Nanobody design against a Fulvivirga response regulator

The target is a response regulator from Fulvivirga: MKDTPLILLVEDDDIDAFIVHTMLLKFCGNCNIIRLKNGAEATDYFKNNTNQRPSIVLLDLIMPRMDGKEFLSEMQKDGELSKLPIVILSSSSSFCDMQECEDKGVLKYFVKPLTPDISKEIIHLASVA

The starting nanobody, numbered sequentially along its chain: QVQLQESGGGLVQAGGSLRLSCAASGSILSIETAGWYRQAPGKLRELVAAIINTGGTIYADSVKGRFTISRDNAKNTVYLQMNSLKAEDTAVYYCNAMIETIRYDENYWGQGTQVTVSS

Predicted complex (target, then binder):
Amino acid sequence: MKDTPLILLVEDDDIDAFIVHTMLLKFCGNCNIIRLKNGAEATDYFKNNTNQRPSIVLLDLIMPRMDGKEFLSEMQKDGELSKLPIVILSSSSSFCDMQECEDKGVLKYFVKPLTPDISKEIIHLASVA
Amino acid sequence: QVQLQESGGGLVQAGGSLRLSCAASGSILSIETAGWYRQAPGKLRELVAAIINTGGTIYADSVKGRFTISRDNAKNTVYLQMNSLKAEDTAVYYCNAMIETIRYDENYWGQGTQVTVSS
Repeated sequence: MKDTPLILLVEDDDIDAFIVHTMLLKFCGNCNIIRLKNGAEATDYFKNNTNQRPSIVLLDLIMPRMDGKEFLSEMQKDGELSKLPIVILSSSSSFCDMQECEDKGVLKYFVKPLTPDISKEIIHLASVA
Repeated sequence: QVQLQESGGGLVQAGGSLRLSCAASGSILSIETAGWYRQAPGKLRELVAAIINTGGTIYADSVKGRFTISRDNAKNTVYLQMNSLKAEDTAVYYCNAMIETIRYDENYWGQGTQVTVSS
């Protein structure tokens, strides 16, 4: 049985992506990470990789050049994409944002900054989801 | 088809130095993030050092002050200068890089290079 978790990171900021990449690989040396910088890349990825289901989708809800809430809503409209385990890692600690994501069925909502404890939990979710 | 190739490993006496190289080849636009990881027998792979395209760096506490990560973007190559080597540094060293391609950023692993520090 192959046990190589694939994490899709939806993040348009290079510094935040760097932090996530280095922290996650610190606790999961066999994880594969693909970074999608916007909705167009995400659409293209899912169109061309229908046989490679990610272990989780790690989504930054607050991005200056991309509306993460809109992206989440678009995923919910697709029958196959709505089944993907989505984990939020966002600078927003707003109760409304958390409730909206919970209503849309995200697996977990984490508030930045990314800590070692959050990183370990993300890796755990990728291994069991 | 991106490939990462490590080189520069070998046998060295404690207190000595080695410089590891990781050369990226293939269809790449840039190296976004690169890092060195190591795995000793019977242990999990651990981060040693990482560097981003703007020059920010991270080091494991066990190597701070002894190891320096650097990059040469013209050669698509990442380096790890390892000074004051200790027996505990013995491991296979792997390069990992998040590579920007035309489609997505993806991480790639090299095949590893052995570093052995004799006391």

Every structure and binding outcome here is a computed prediction, not an assay result.

1. Introduce Y104->G into the starting design, our first reference, and what you get is a decline in predicted binding. This CDR3 tyrosine lies against the target's I34, L36 and Y45 and hydrogen-bonds to D44 and the Y45 backbone. Glycine has no side chain to do either job, and the variant finds no reliable placement.

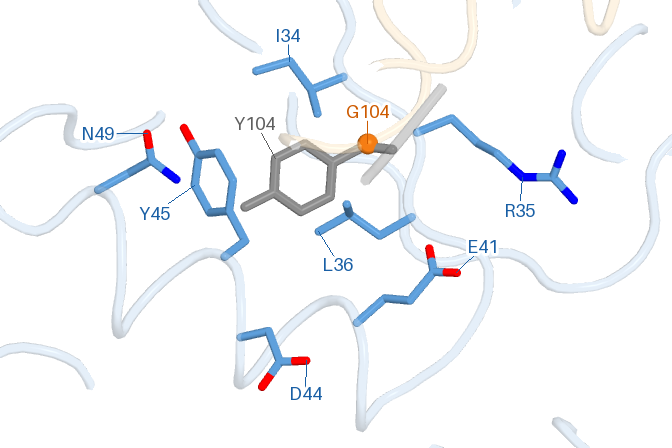
Y104->G near target I34, L36, D44 and Y45, with the old side chain gray, the new orange and target residues blue. In every panel, a dashed line is a polar contact in that particular model; only those that persist from model to model count as bonds in the text.

2. With M98->W in CDR3, predicted binding goes down sharply. The flexible methionine nestles against target H21 and I33. With tryptophan no convincing complex forms, perhaps because its rigid rings need too much room.

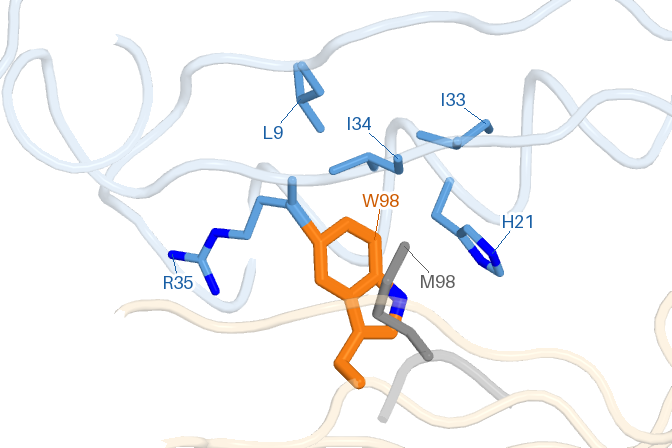
M98->W with target H21, I33 and R35.

3. For N107->Y, also in CDR3, the computed consequence is a large loss. The asparagine touches target N32 and I33 and makes two hydrogen bonds to the I33 backbone. The tyrosine variant has no dependable pose, which suggests that a ring crowds this close approach.

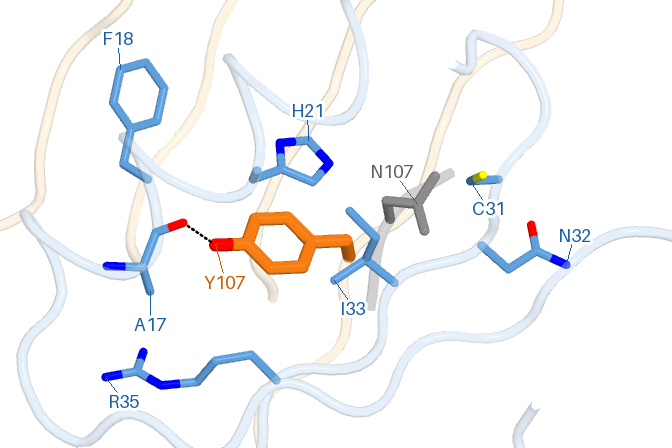
N107->Y with target H21, N32 and I33.

4. Judged against the reference, N96->Q, Y104->D and D105->R confer greatly diminished predicted binding. In the reference, N96 of CDR3 hydrogen-bonds to target H21, while D105 forms salt bridges with target R35 and K37. The variant reverses that charge, removes the tyrosine ring and cannot be placed confidently. We cannot apportion the blame.

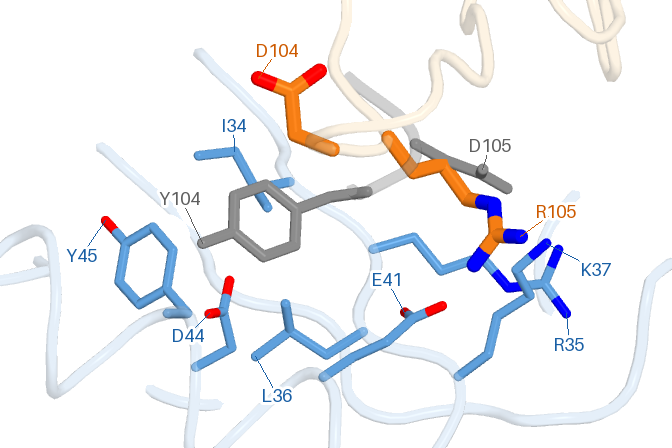
Y104->D and D105->R, laid onto the earlier design's pose, with target R35, K37, D44 and Y45.

5. Now take G56->L with N107->D. The modelled hold on the target is tighter. In CDR2, glycine only grazes F18 on a target helix, whereas leucine packs against it, plausibly burying more hydrophobic surface. Aspartate, close to asparagine in shape, keeps the bonds to target I33. Either replacement could be responsible, and both enter the reference.

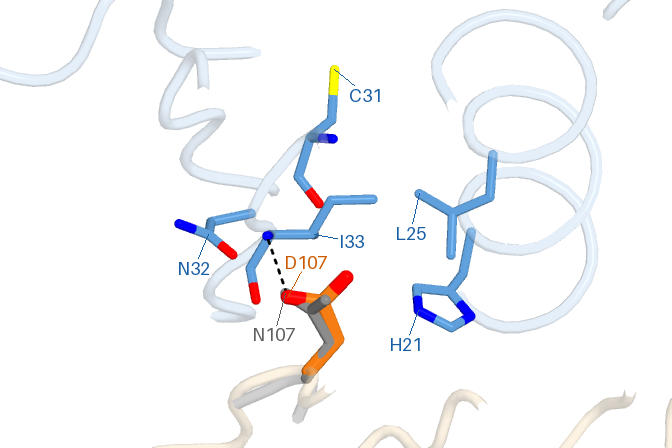
N107->D with target H21, N32 and I33.

6. When introduced into this binder, Y104->A impairs predicted binding. Alanine only brushes target I34, R35 and L36, giving up the tyrosine's packing and its hydrogen bonds to D44, Y45 and N49. A methyl group seems too small for this site.

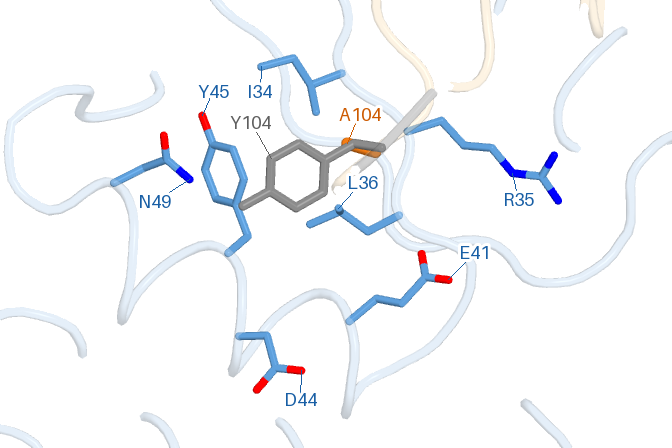
Y104->A with target I34, L36, D44 and Y45.

7. Introduce N96->D with D105->S and you get essentially no shift in predicted binding. D96 still hydrogen-bonds to target H21. S105 keeps the backbone bond to target R35 but loses the salt bridges to R35 and K37. The binder's E32 picks up both, possibly compensating. The reference stays.

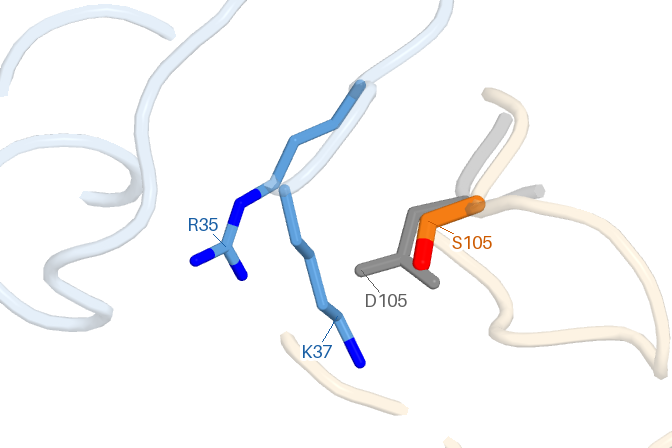
D105->S with target R35 and K37.

8. With L56->W, predicted binding stays about where it is. Both side chains rest on target F18, and the larger one finds no new partner. There is apparently room here, but no reward for filling it, so leucine remains.

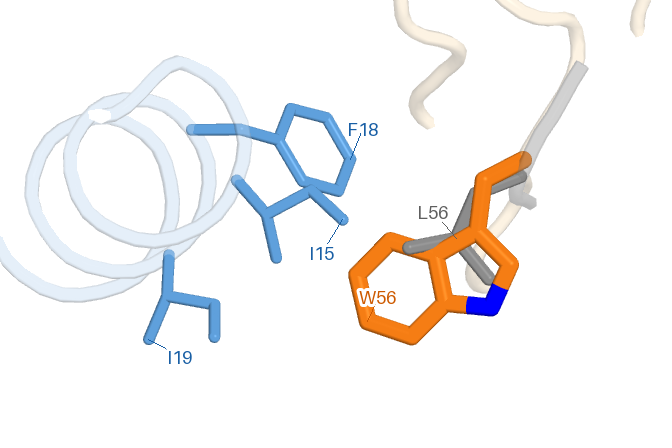
L56->W with target I15, F18 and I19.

9. For L56->W together with N96->W, the computed result is a large loss. No credible pose emerges. Since W56 alone is tolerated, suspicion falls on W96, which puts a bulky ring system where a small amide hydrogen-bonds to target H21.

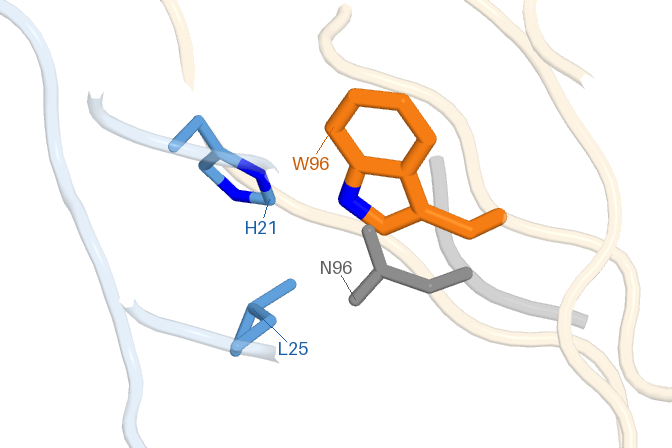
N96->W with target H21 and L25.

10. Against the reference, R103->H and D107->E confer much weaker predicted binding. In CDR3, histidine trades arginine's salt bridge with target D44 for a hydrogen bond. The longer E107 bonds to target H21 but loses the backbone-to-backbone pairing with I33, while the binder's N96 lets go of H21 and Y104 loses its bond to D44. The damage may be shared.

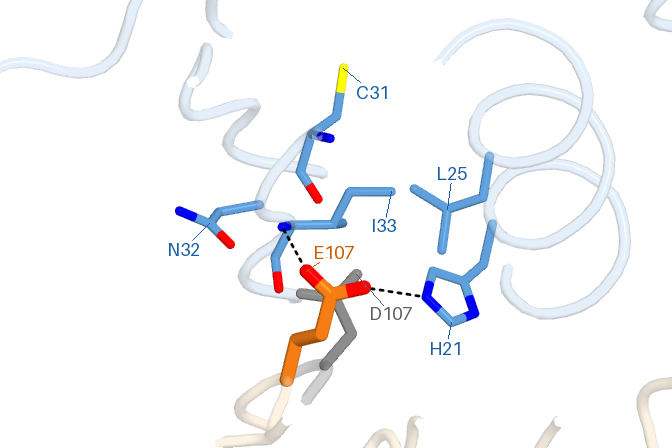
D107->E with target H21, N32 and I33.

11. Take N96->F with D105->N, and the modelled hold is looser. Phenylalanine packs against target H21 and L25 but cannot make the former hydrogen bond. N105 retains the backbone bond to target R35 without the salt bridges. New contacts elsewhere, including a bridge from binder E32 to R35, apparently fall short of compensating.

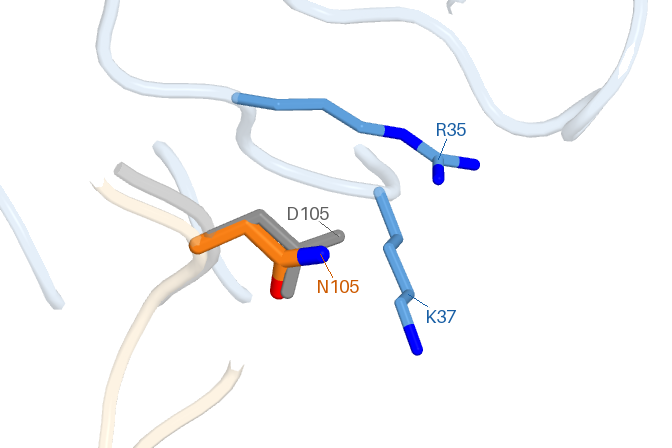
D105->N with target R35 and K37.

12. Introduced together, N96->S and E106->D impair predicted binding. Serine scarcely reaches target H21, and the hydrogen bond disappears. Position 106, in CDR3, lies against target I34 with either acid. The lost bond is the visible difference, though neither replacement is tested alone.

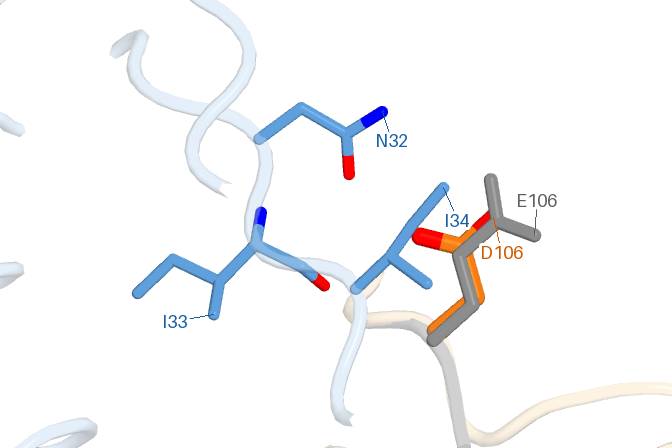
E106->D with target N32, I33 and I34.

13. Introduce I52->A in CDR2 and what you get is an improvement in predicted binding. Both residues pack against target F18, so the contacts do not explain the result. Perhaps the smaller side chain lets neighbouring residues settle around that ring. A52 joins the reference.

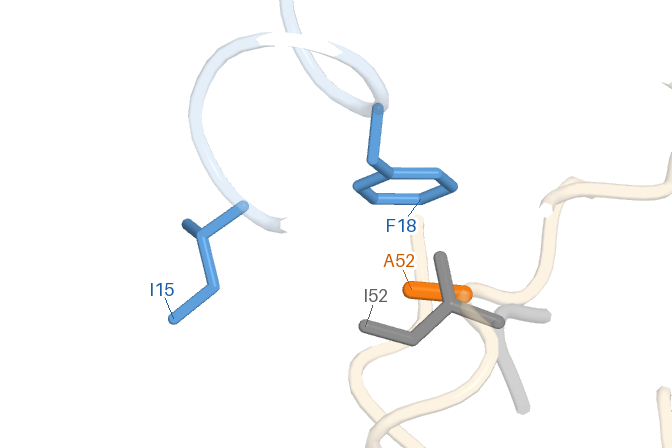
I52->A with target I15 and F18.

14. With M98->F, predicted binding goes down. Phenylalanine touches the same target residues as methionine: H21, I33 and R35. But binder N96 loses its bond to H21, and D107 its packing and backbone pairing with I33. As with tryptophan, a ring here seems to fit poorly among its neighbours.

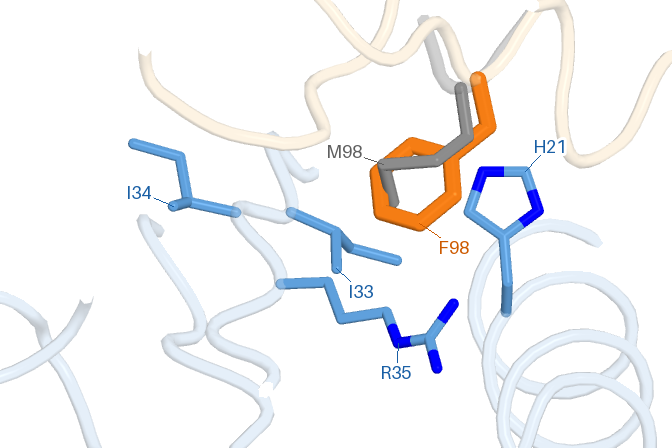
M98->F with target H21, I33 and R35.

15. For E100->S with Y104->I, both in CDR3, the computed consequence is a loss. Serine gives up the salt bridge to target K37 and finds no lasting partner. Isoleucine still covers target I34 and L36, but misses Y45 and cannot hydrogen-bond to N49. Either loss could matter.

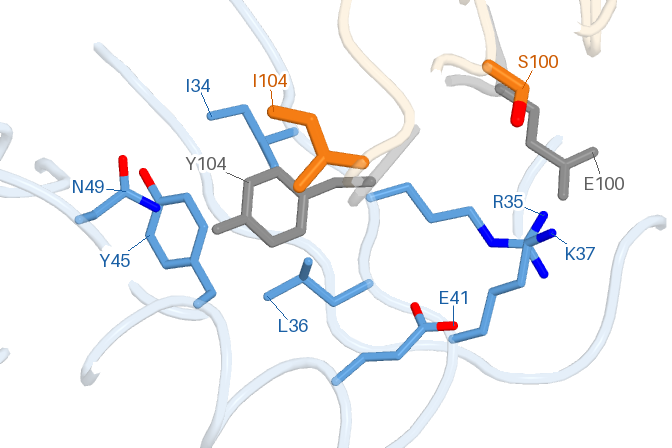
Y104->I and E100->S with target I34, L36, K37 and Y45.

16. Judged against the reference, T33->F, E100->R and E106->V confer improved predicted binding. In CDR1, threonine touches target F18, while phenylalanine spreads across A17, F18 and H21. R100 forms a salt bridge with target E41, despite sitting near the like-charged K37. Valine offers target I34 a hydrophobic partner in place of an acid. Each is a plausible contributor, and all three are carried forward.

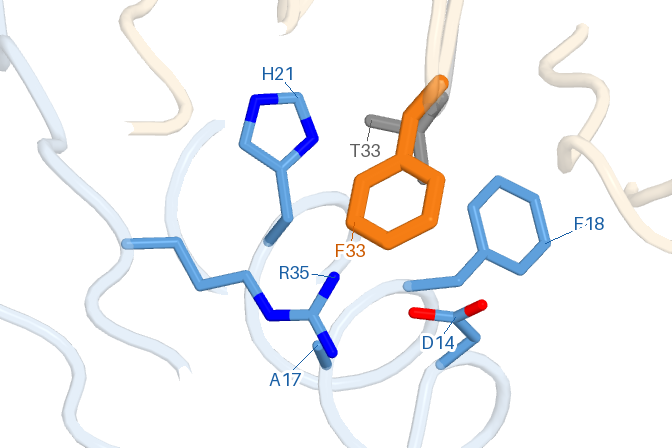
T33->F with target A17, F18 and H21.

17. Take Y104->S with D107->E, and the modelled hold is looser. Serine merely skims the site the tyrosine fills, and binder V106 loses contact with target I34. Here E107 preserves the hydrogen bonds to target H21 and I33, so the missing ring is the likelier cause, although it is not isolated.

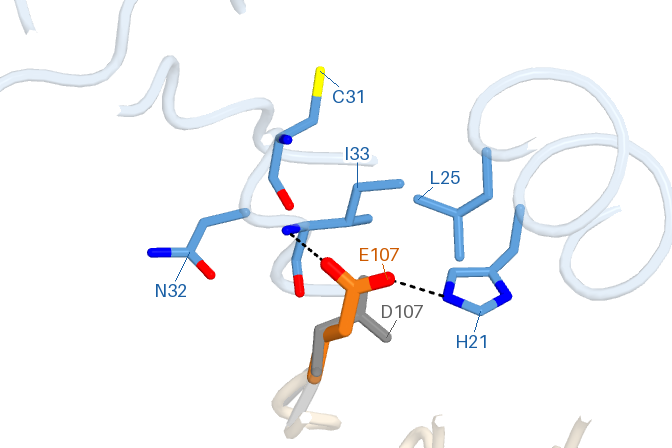
D107->E with target H21, L25 and I33.

The best design overall is variant 16, which carries T33->F, I52->A, G56->L, E100->R, E106->V and N107->D. It is predicted to bind far better than the starting nanobody, with a confidently modelled interface.

Its sequence is: QVQLQESGGGLVQAGGSLRLSCAASGSILSIEFAGWYRQAPGKLRELVAAIANTGLTIYADSVKGRFTISRDNAKNTVYLQMNSLKAEDTAVYYCNAMIRTIRYDVDYWGQGTQVTVSS

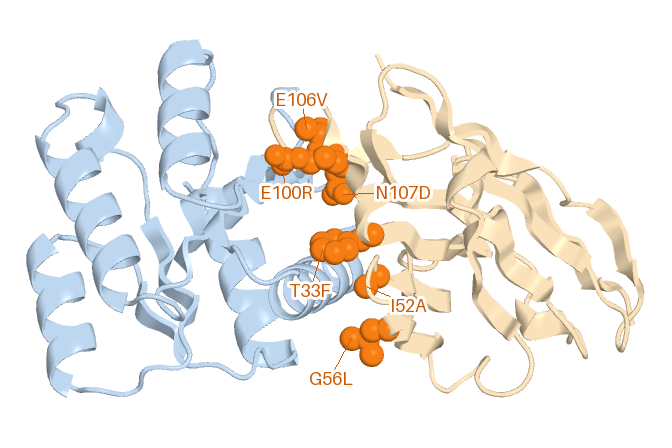
The whole final complex, with the target pale blue, the binder pale orange and side chains that differ from the start as orange spheres.

So what does this target want? On its helix, the predictions favor hydrophobic cover for F18, supplied by the binder's F33, A50, A52, L56 and I58. More bulk is not automatically useful: alanine beats isoleucine at 52, and tryptophan adds nothing at 56. The binder's framework residues Y37 and W109 cover target L25.

Along the target's strand from I33 to R35, the predictions favor keeping the backbone pairing made by binder positions 105 and 107. The best design has aspartate at both, although the charge at 105 looks dispensable in one variant. Valine at 106 meets target I34, and arginines at 100 and 103 meet target E41 and D44, though their separate contributions are unknown.

Finally, the predictions favor tyrosine at binder position 104, where it both packs and hydrogen-bonds, flexible methionine at 98, and asparagine or perhaps aspartate at 96, near target H21. They argue against aromatic rings at 96, 98 and 107 and against shrinking Y104, and both variants with glutamate at 107 also fare worse.